# Antibody Fv variants against a polymerase nucleotidyl transferase domain

Target: MERIAYFKSPERFVREMKEHIYKVVKEFEIYIFGSAVRGDYSPGLSDIDVAIVSDEFKDRDKKLQVYDLLFEKYFHTPFEFHILTKRQWEFYRRFIGDDLVKV

Starting Fv: VH: QVQLVQSGAEVKKPGSSVKVSCKASGGNFLLAYHHWVRQAPGQGLEWIGRIIVNEDDINYNQKFKGRATITADKSTSTAYMELSSLRSEDTAVYYCARRSPLDLEDILYWGQGTLVTVSS VL: QIQLTQSPSSLSASVGDRVTITCSASSSVKSVYWYQQKPGKAPKAWIYYASKLASGVPSRFSGSGSGTDYTLTISSLQPEDFATYYCQQLNFRSLTFGGGTKVEIK

This is the structural model for those sequences.
Amino acid sequence: MERIAYFKSPERFVREMKEHIYKVVKEFEIYIFGSAVRGDYSPGLSDIDVAIVSDEFKDRDKKLQVYDLLFEKYFHTPFEFHILTKRQWEFYRRFIGDDLVKV
Amino acid sequence: QVQLVQSGAEVKKPGSSVKVSCKASGGNFLLAYHHWVRQAPGQGLEWIGRIIVNEDDINYNQKFKGRATITADKSTSTAYMELSSLRSEDTAVYYCARRSPLDLEDILYWGQGTLVTVSS
Amino acid sequence: QIQLTQSPSSLSASVGDRVTITCSASSSVKSVYWYQQKPGKAPKAWIYYASKLASGVPSRFSGSGSGTDYTLTISSLQPEDFATYYCQQLNFRSLTFGGGTKVEIK
Repeated sequence: MERIAYFKSPERFVREMKEHIYKVVKEFEIYIFGSAVRGDYSPGLSDIDVAIVSDEFKDRDKKLQVYDLLFEKYFHTPFEFHILTKRQWEFYRRFIGDDLVKV
Repeated sequence: QVQLVQSGAEVKKPGSSVKVSCKASGGNFLLAYHHWVRQAPGQGLEWIGRIIVNEDDINYNQKFKGRATITADKSTSTAYMELSSLRSEDTAVYYCARRSPLDLEDILYWGQGTLVTVSS
Repeated sequence: QIQLTQSPSSLSASVGDRVTITCSASSSVKSVYWYQQKPGKAPKAWIYYASKLASGVPSRFSGSGSGTDYTLTISSLQPEDFATYYCQQLNFRSLTFGGGTKVEIK
């Protein structure tokens, strides 16, 4: 898969991720943020940042389960995963501003 | 500009522990990836592990699990790496290295290094 | 796990020579970074994403490659270029380094 395909339609892949994450986490939100949203990315230079947000991630075992399932399938891709509680996500939001899309 | 200042050189006996510090300035301490890398004399670079403070996320090279402990103190913007049960082959320069996931480019900023010598 | 193999492990060259060093990954990677390290100093970022020179790096340096095979080239070696060069692959969980290539004066 060419890197540019991930940048042109990242939401398609993120919707696929949601199907896997639901097997471990009952309720969560998922966001794409950064250069992939702004459109100022370089396919060879940029990452696609993805935040998976749920207070279920106060449980470290659930956090690790989600990391492991995403790593298994997506480690070759430009995606970078952030598995966060709502409080941790609010701290990110202070620096991201409006450069995000909820999927 | 990110700057990283590490603690000074240490001489240790086999079986003991060492704790190296890395004080960060500039950038966002809580969101950054704080890596530890070592380099034995005449050898290449070897990754030990990393911490992301805001994510409560610590990951270790399997080689160092059980011996390495990486921590951080947000009030002083200082990352720590402790290595226990030291052996002579642990003699190396220990570096902290830092990057931010919010940067467009993944650039590592390096501390000056801390020499740890393990000898009888 | 991805392994990075650098070649050669060392080389001797004269000022003015063209030098090429390689980094081969055990399976396809998204890209590599290159670092320059001089004795007693921390590594310095030198080339990003296979081909983009870091700020202040002379234009005699270039990088290329994709997939499994990457190169760093110095078109006309200068005295300040004698150092060890490392490749590193990007991974969101960890760092992987090549074994290094030491460039020495002949």

The target was a polymerase nucleotidyl transferase domain-containing protein, possibly just one domain of it. The site included an aromatic helical patch (Phe91, Tyr92, Phe95), a strand carrying Glu80 and His82, a loop carrying Asp47, and another helical face around Tyr67 and Phe71. In the starting design, the heavy chain covered the aromatic patch and His82, the light chain reached Phe71, and both approached Asp47 and Glu80.

All structures and outcomes came from computational modelling and scoring of the interface, not from experiment. Residues are numbered sequentially along each chain rather than by an antibody scheme.

## 1. Heavy-chain Leu31Tyr

Leu31Tyr was predicted to weaken binding relative to the starting design. In CDR-H1, the leucine had rested against target Phe91, Tyr92 and Phe95. The variant could not be placed reliably, so poor accommodation of the larger ring is only an inference.

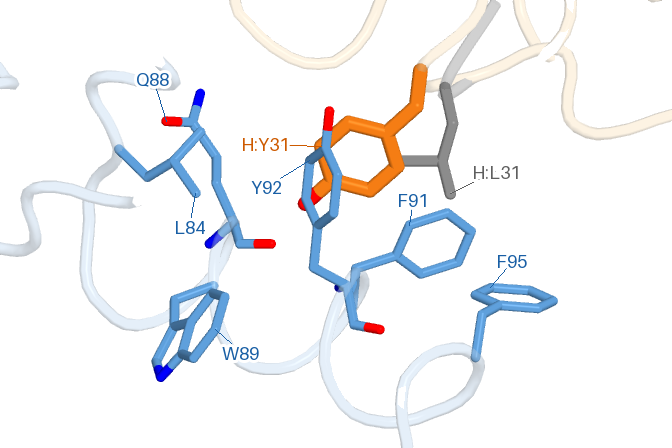
Heavy-chain Leu31Tyr overlaid on the earlier pose, with the old side chain gray, the new one orange and target residues, including Phe91, Tyr92 and Phe95, blue. Each close-up shows one of several predicted models, with close polar atoms joined by dashes; the text goes by what most predictions agree on, which may be fewer bonds.

## 2. Light-chain Lys30Gly

Lys30Gly scored below the starting design. It removed a CDR-L1 salt bridge to target Asp47, and the modelled pose was uncertain. Glycine offers no polar side chain in exchange and may also have loosened the loop.

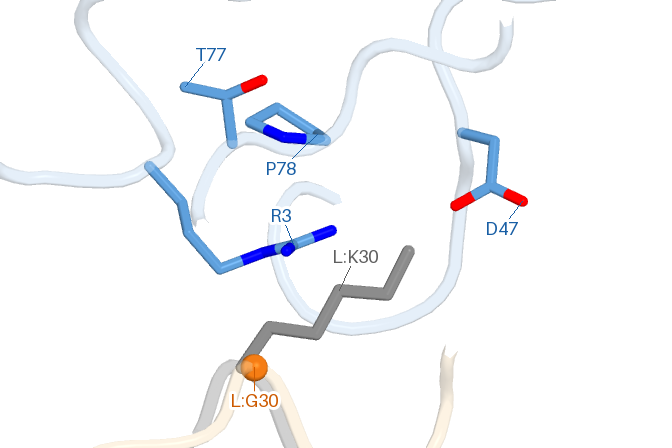
Light-chain Lys30Gly overlaid on the earlier pose, near target Arg3, Asp47, Thr77 and Pro78.

## 3. Heavy-chain Leu31Phe

Predicted affinity was lower with Leu31Phe than for the start. No dependable pose emerged to replace leucine's packing on the target's aromatic patch. Since phenylalanine lacks tyrosine's hydroxyl, ring size or shape was the likelier problem in both designs.

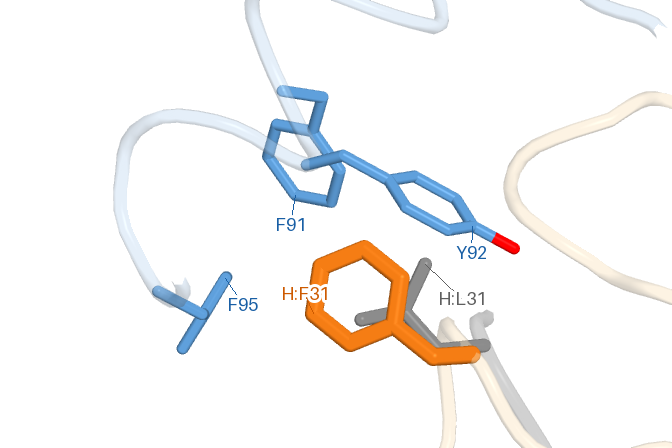
Heavy-chain Leu31Phe beside target Phe91, Tyr92 and Phe95.

## 4. Heavy-chain Arg99Pro

Arg99Pro scored below the start, which remained the current lead. This CDR-H3 arginine had formed a salt bridge with target Glu80. Proline removes that charge and constrains the backbone, either of which could explain why the variant lacked a well-defined pose.

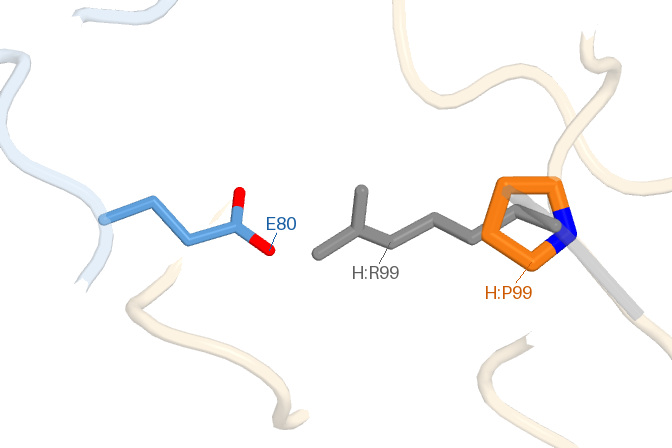
Heavy-chain Arg99Pro overlaid on the earlier pose, near target Glu80.

## 5. Heavy-chain Pro101Ile

Pro101Ile was predicted to strengthen binding greatly, and this design became the current lead. Proline had packed against target His82, whereas isoleucine reached Tyr92 as well, probably filling the space beside these rings more completely.

Elsewhere, heavy-chain Asp57 gained a salt bridge to target Lys63, while heavy-chain Asn54 and Glu55 lost backbone hydrogen bonds to target Gln88 and Lys63, respectively.

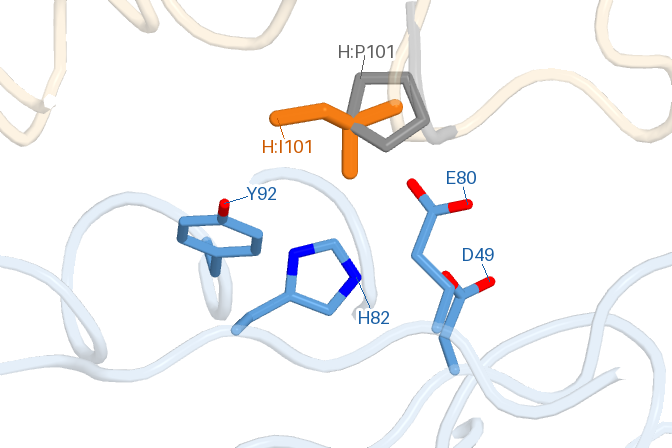
Heavy-chain Pro101Ile with target Asp49, Glu80, His82 and Tyr92.

## 6. Light-chain Lys30Val

Lys30Val scored far below the current lead. The lysine had paired with target Asp47 and lain against His76 and Thr77. The variant's placement was unreliable, but valine, like glycine, has no side-chain group to bond with this polar surface.

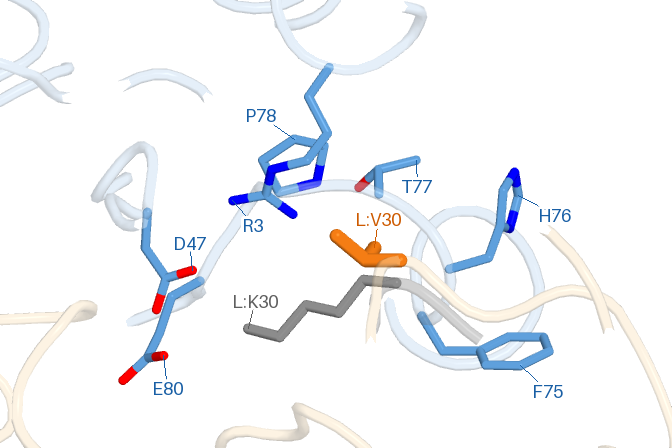
Light-chain Lys30Val overlaid on the earlier pose, with target residues including Asp47, His76 and Thr77.

## 7. Heavy-chain Arg99Gly

With Arg99Gly, predicted affinity was much lower than the current lead's. The charge that paired with target Glu80 was gone, and no convincing pose was found. Losses with both flexible glycine and rigid proline suggested that the arginine side chain itself mattered.

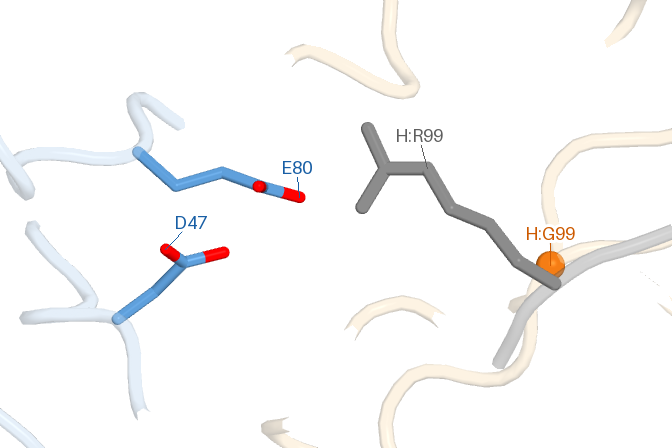
Heavy-chain Arg99Gly overlaid on the earlier pose, near target Asp47 and Glu80.

## 8. Heavy-chain Ile101Gln

Ile101Gln was predicted to weaken binding sharply. It put a polar amide where isoleucine had packed against target His82 and Tyr92. The complex was too uncertain to interpret, though the result fitted a preference for nonpolar contact here.

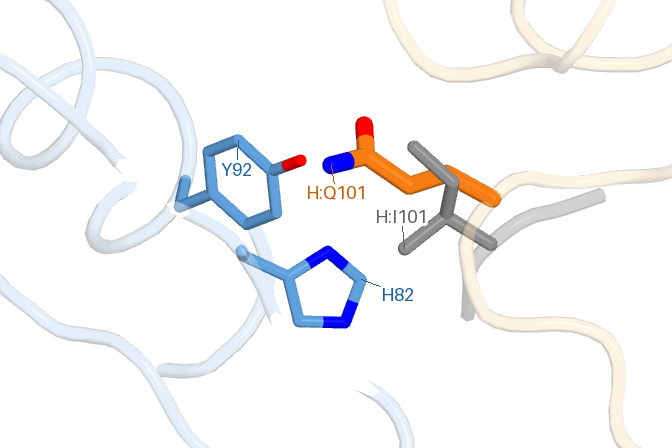
Heavy-chain Ile101Gln overlaid on the earlier pose, beside target His82 and Tyr92.

## 9. Heavy-chain Asp56Gly/Ile101Met

Asp56Gly/Ile101Met scored far below the current lead and gave no trustworthy pose. In that lead, heavy-chain Asp56 had no consistent target contact, while Ile101 met target His82 and Tyr92. Flexible methionine may have fitted less well, or glycine may have unsettled CDR-H2, but the effects could not be separated.

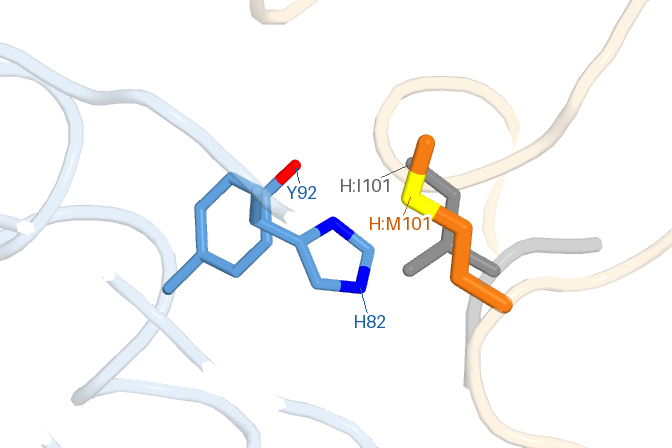
Heavy-chain Ile101Met beside target His82 and Tyr92.

## 10. Light-chain Leu90Arg

Predicted affinity was much higher with Leu90Arg, which joined heavy-chain Pro101Ile in the current lead. The CDR-L3 leucine had made no persistent contact, but arginine formed salt bridges with target Asp47 and Glu80. Its length and positive charge apparently let an idle position engage the acidic patch.

Heavy-chain Asn54 and Glu55 also regained their backbone hydrogen bonds, and heavy-chain Asp106 no longer sat near the like charge of target Glu80. Heavy-chain Leu102 lost its contact with target Phe95.

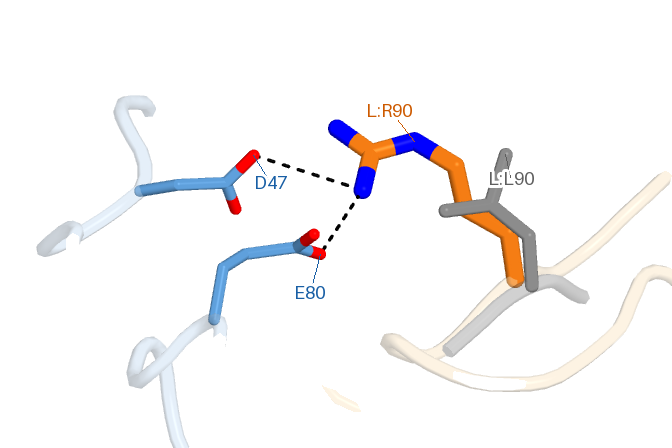
Light-chain Leu90Arg with target Asp47 and Glu80.

## 11. Light-chain Asn91Met

Asn91Met was predicted to weaken binding substantially. Asparagine had only grazed target Phe71, Phe75 and Glu80. Methionine packed against Phe71, but light-chain Arg93 lost its contact with that ring and light-chain Phe92 lost target Leu70. The new contact may have come at the expense of its neighbours.

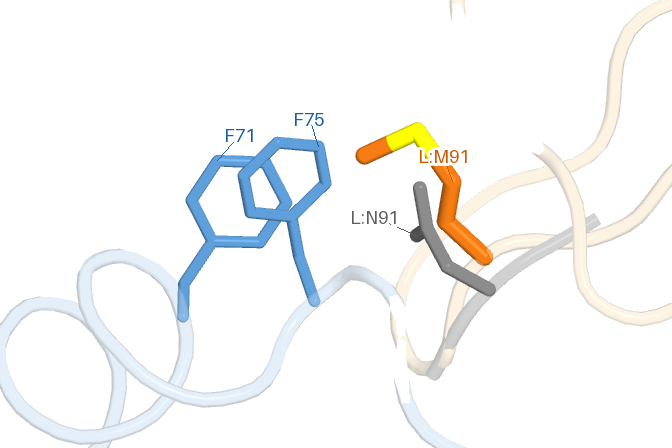
Light-chain Asn91Met beside target Phe71 and Phe75.

## 12. Heavy-chain Leu104Arg

Leu104Arg left predicted affinity essentially unchanged and was not kept. Both side chains lay against target Asp40, and arginine formed no salt bridge there. Simply placing a positive charge near an acid did not appear to be enough.

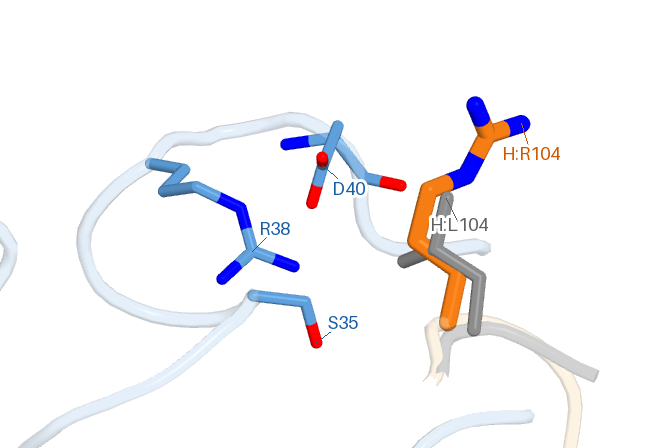
Heavy-chain Leu104Arg with target Ser35, Arg38 and Asp40.

## 13. Heavy-chain Arg99Thr/light-chain Ser27Asn

Arg99Thr/Ser27Asn scored far below the current lead. Threonine lost the salt bridges that arginine by then made with target Asp47 and Glu80, and heavy-chain Tyr33 lost its hydrogen bond to Glu80. Asparagine gave up only serine's glancing contact with target Phe75. Given the earlier position 99 designs, the missing arginine was the likelier cause.

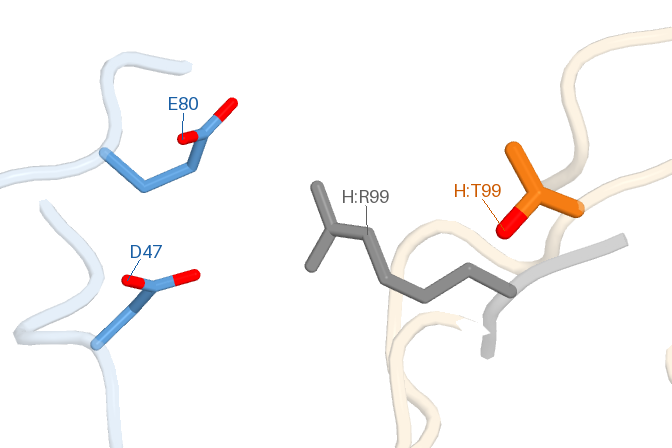
Heavy-chain Arg99Thr with target Asp47 and Glu80.

## 14. Heavy-chain Asp56Thr

Predicted affinity was far lower with Asp56Thr. In the current lead, the aspartate hydrogen-bonded to target Gln88, whereas threonine merely brushed Gln88 and Lys63. Neighbouring heavy-chain Asp57 also lost its salt bridge to Lys63, suggesting that these CDR-H2 contacts depended on one another.

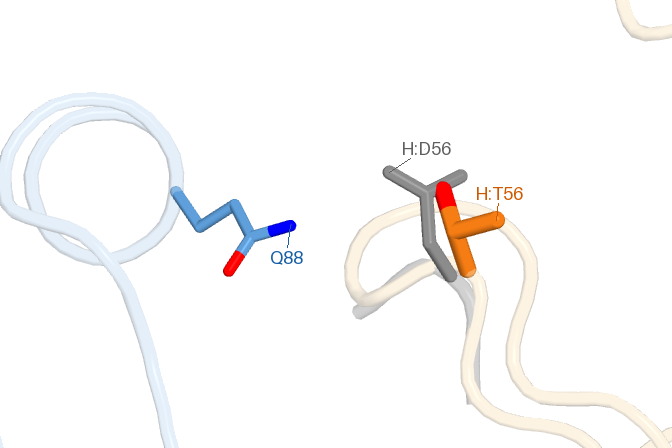
Heavy-chain Asp56Thr beside target Gln88.

## 15. Heavy-chain Leu31Val/light-chain Phe92Asn

Leu31Val/Phe92Asn was predicted to weaken binding severely. Valine contacted target Leu64 and Tyr67 instead of the aromatic patch, implying a shifted pose. Phenylalanine's broad packing on target Tyr67, Leu70, Phe71, Glu80 and Phe81 gave way to a hydrogen bond from asparagine to the Phe79 backbone. Both mutations removed hydrophobic surface, and either could have driven the loss.

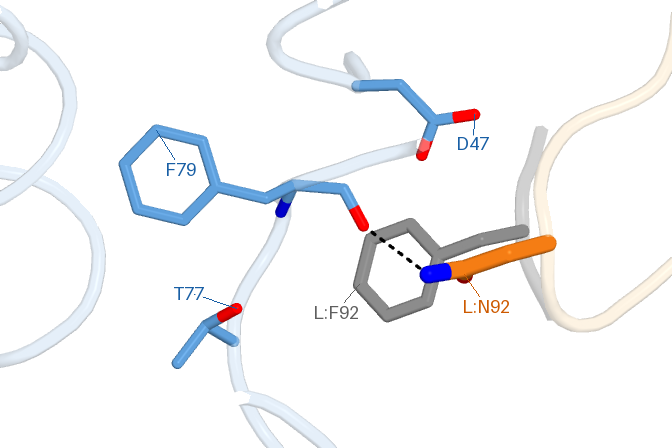
Light-chain Phe92Asn, with the old binder overlaid on the new pose, near target Asp47, Thr77 and Phe79.

## 16. Heavy-chain Asp106Lys/light-chain Lys30Ser

Asp106Lys/Lys30Ser scored above the current lead, and both mutations were carried forward. Heavy-chain Asp106 had sat close to target Asp47. Lysine made only light contact with Asp47 and Asp49 but presumably relieved the repulsion.

At light-chain position 30, serine gave up lysine's salt bridges to target Asp47 and Glu80, instead hydrogen-bonding to Arg3 and the backbones of His76 and Thr77. Its hydroxyl offered something glycine and valine lacked, although neither mutation in this pair was tested alone.

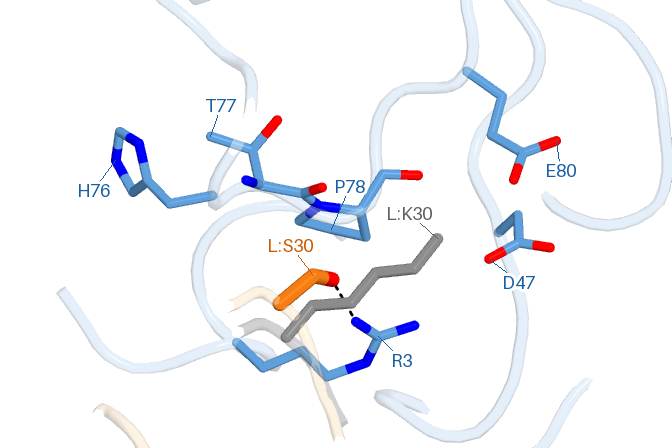
Light-chain Lys30Ser with target residues including Arg3, Asp47, His76 and Thr77.

## 17. Heavy-chain Arg50Ser/light-chain Arg90Ser

With Arg50Ser/Arg90Ser, predicted affinity was much lower, and the current lead stood. Heavy-chain Arg50 had hydrogen-bonded to target Tyr67, and light-chain Arg90 had bridged Asp47 and Glu80. Neither serine held a contact. Design 10 suggested that losing Arg90 was costly, but the share due to Arg50 remained unknown.

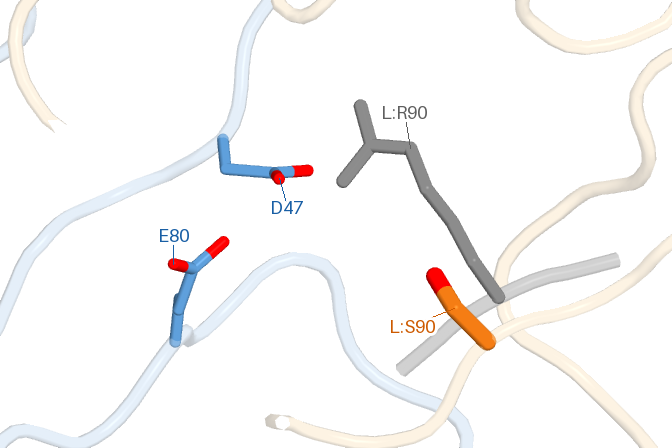
Light-chain Arg90Ser with target Asp47 and Glu80.

## The final design and what the target wants

Design 16 was the best overall and scored far above the start. It carried heavy-chain Pro101Ile/Asp106Lys and light-chain Lys30Ser/Leu90Arg.

Final Fv: VH: QVQLVQSGAEVKKPGSSVKVSCKASGGNFLLAYHHWVRQAPGQGLEWIGRIIVNEDDINYNQKFKGRATITADKSTSTAYMELSSLRSEDTAVYYCARRSILDLEKILYWGQGTLVTVSS VL: QIQLTQSPSSLSASVGDRVTITCSASSSVSSVYWYQQKPGKAPKAWIYYASKLASGVPSRFSGSGSGTDYTLTISSLQPEDFATYYCQQRNFRSLTFGGGTKVEIK

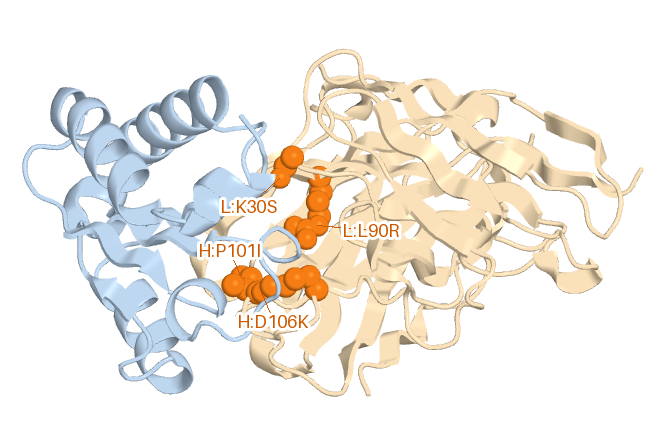
The final complex, with the target pale blue, the binder pale orange and side chains that differ from the start shown as orange spheres.

The predictions favored arginines at heavy-chain 99 and light-chain 90, both reaching target Asp47 and Glu80. With those in place, they also favored lysine over aspartate at heavy-chain 106, paired with a small hydrogen-bonding serine at light-chain 30.

Around this charged centre, the models preferred hydrophobic side chains of particular shapes: leucine at heavy-chain 31 on the aromatic patch, isoleucine at heavy-chain 101 against target His82 and Tyr92, and probably phenylalanine at light-chain 92 near target Phe71. Heavy-chain Asn54 through Asp57 supplied polar contacts around target Lys63 and Gln88, with aspartate preferred to threonine at 56.

The predictions argued against removing either central arginine, placing aromatic rings at heavy-chain 31 or glutamine at heavy-chain 101, and using glycine or valine at light-chain 30. They also disfavored methionine at light-chain 91, where added packing came with the loss of neighbouring contacts.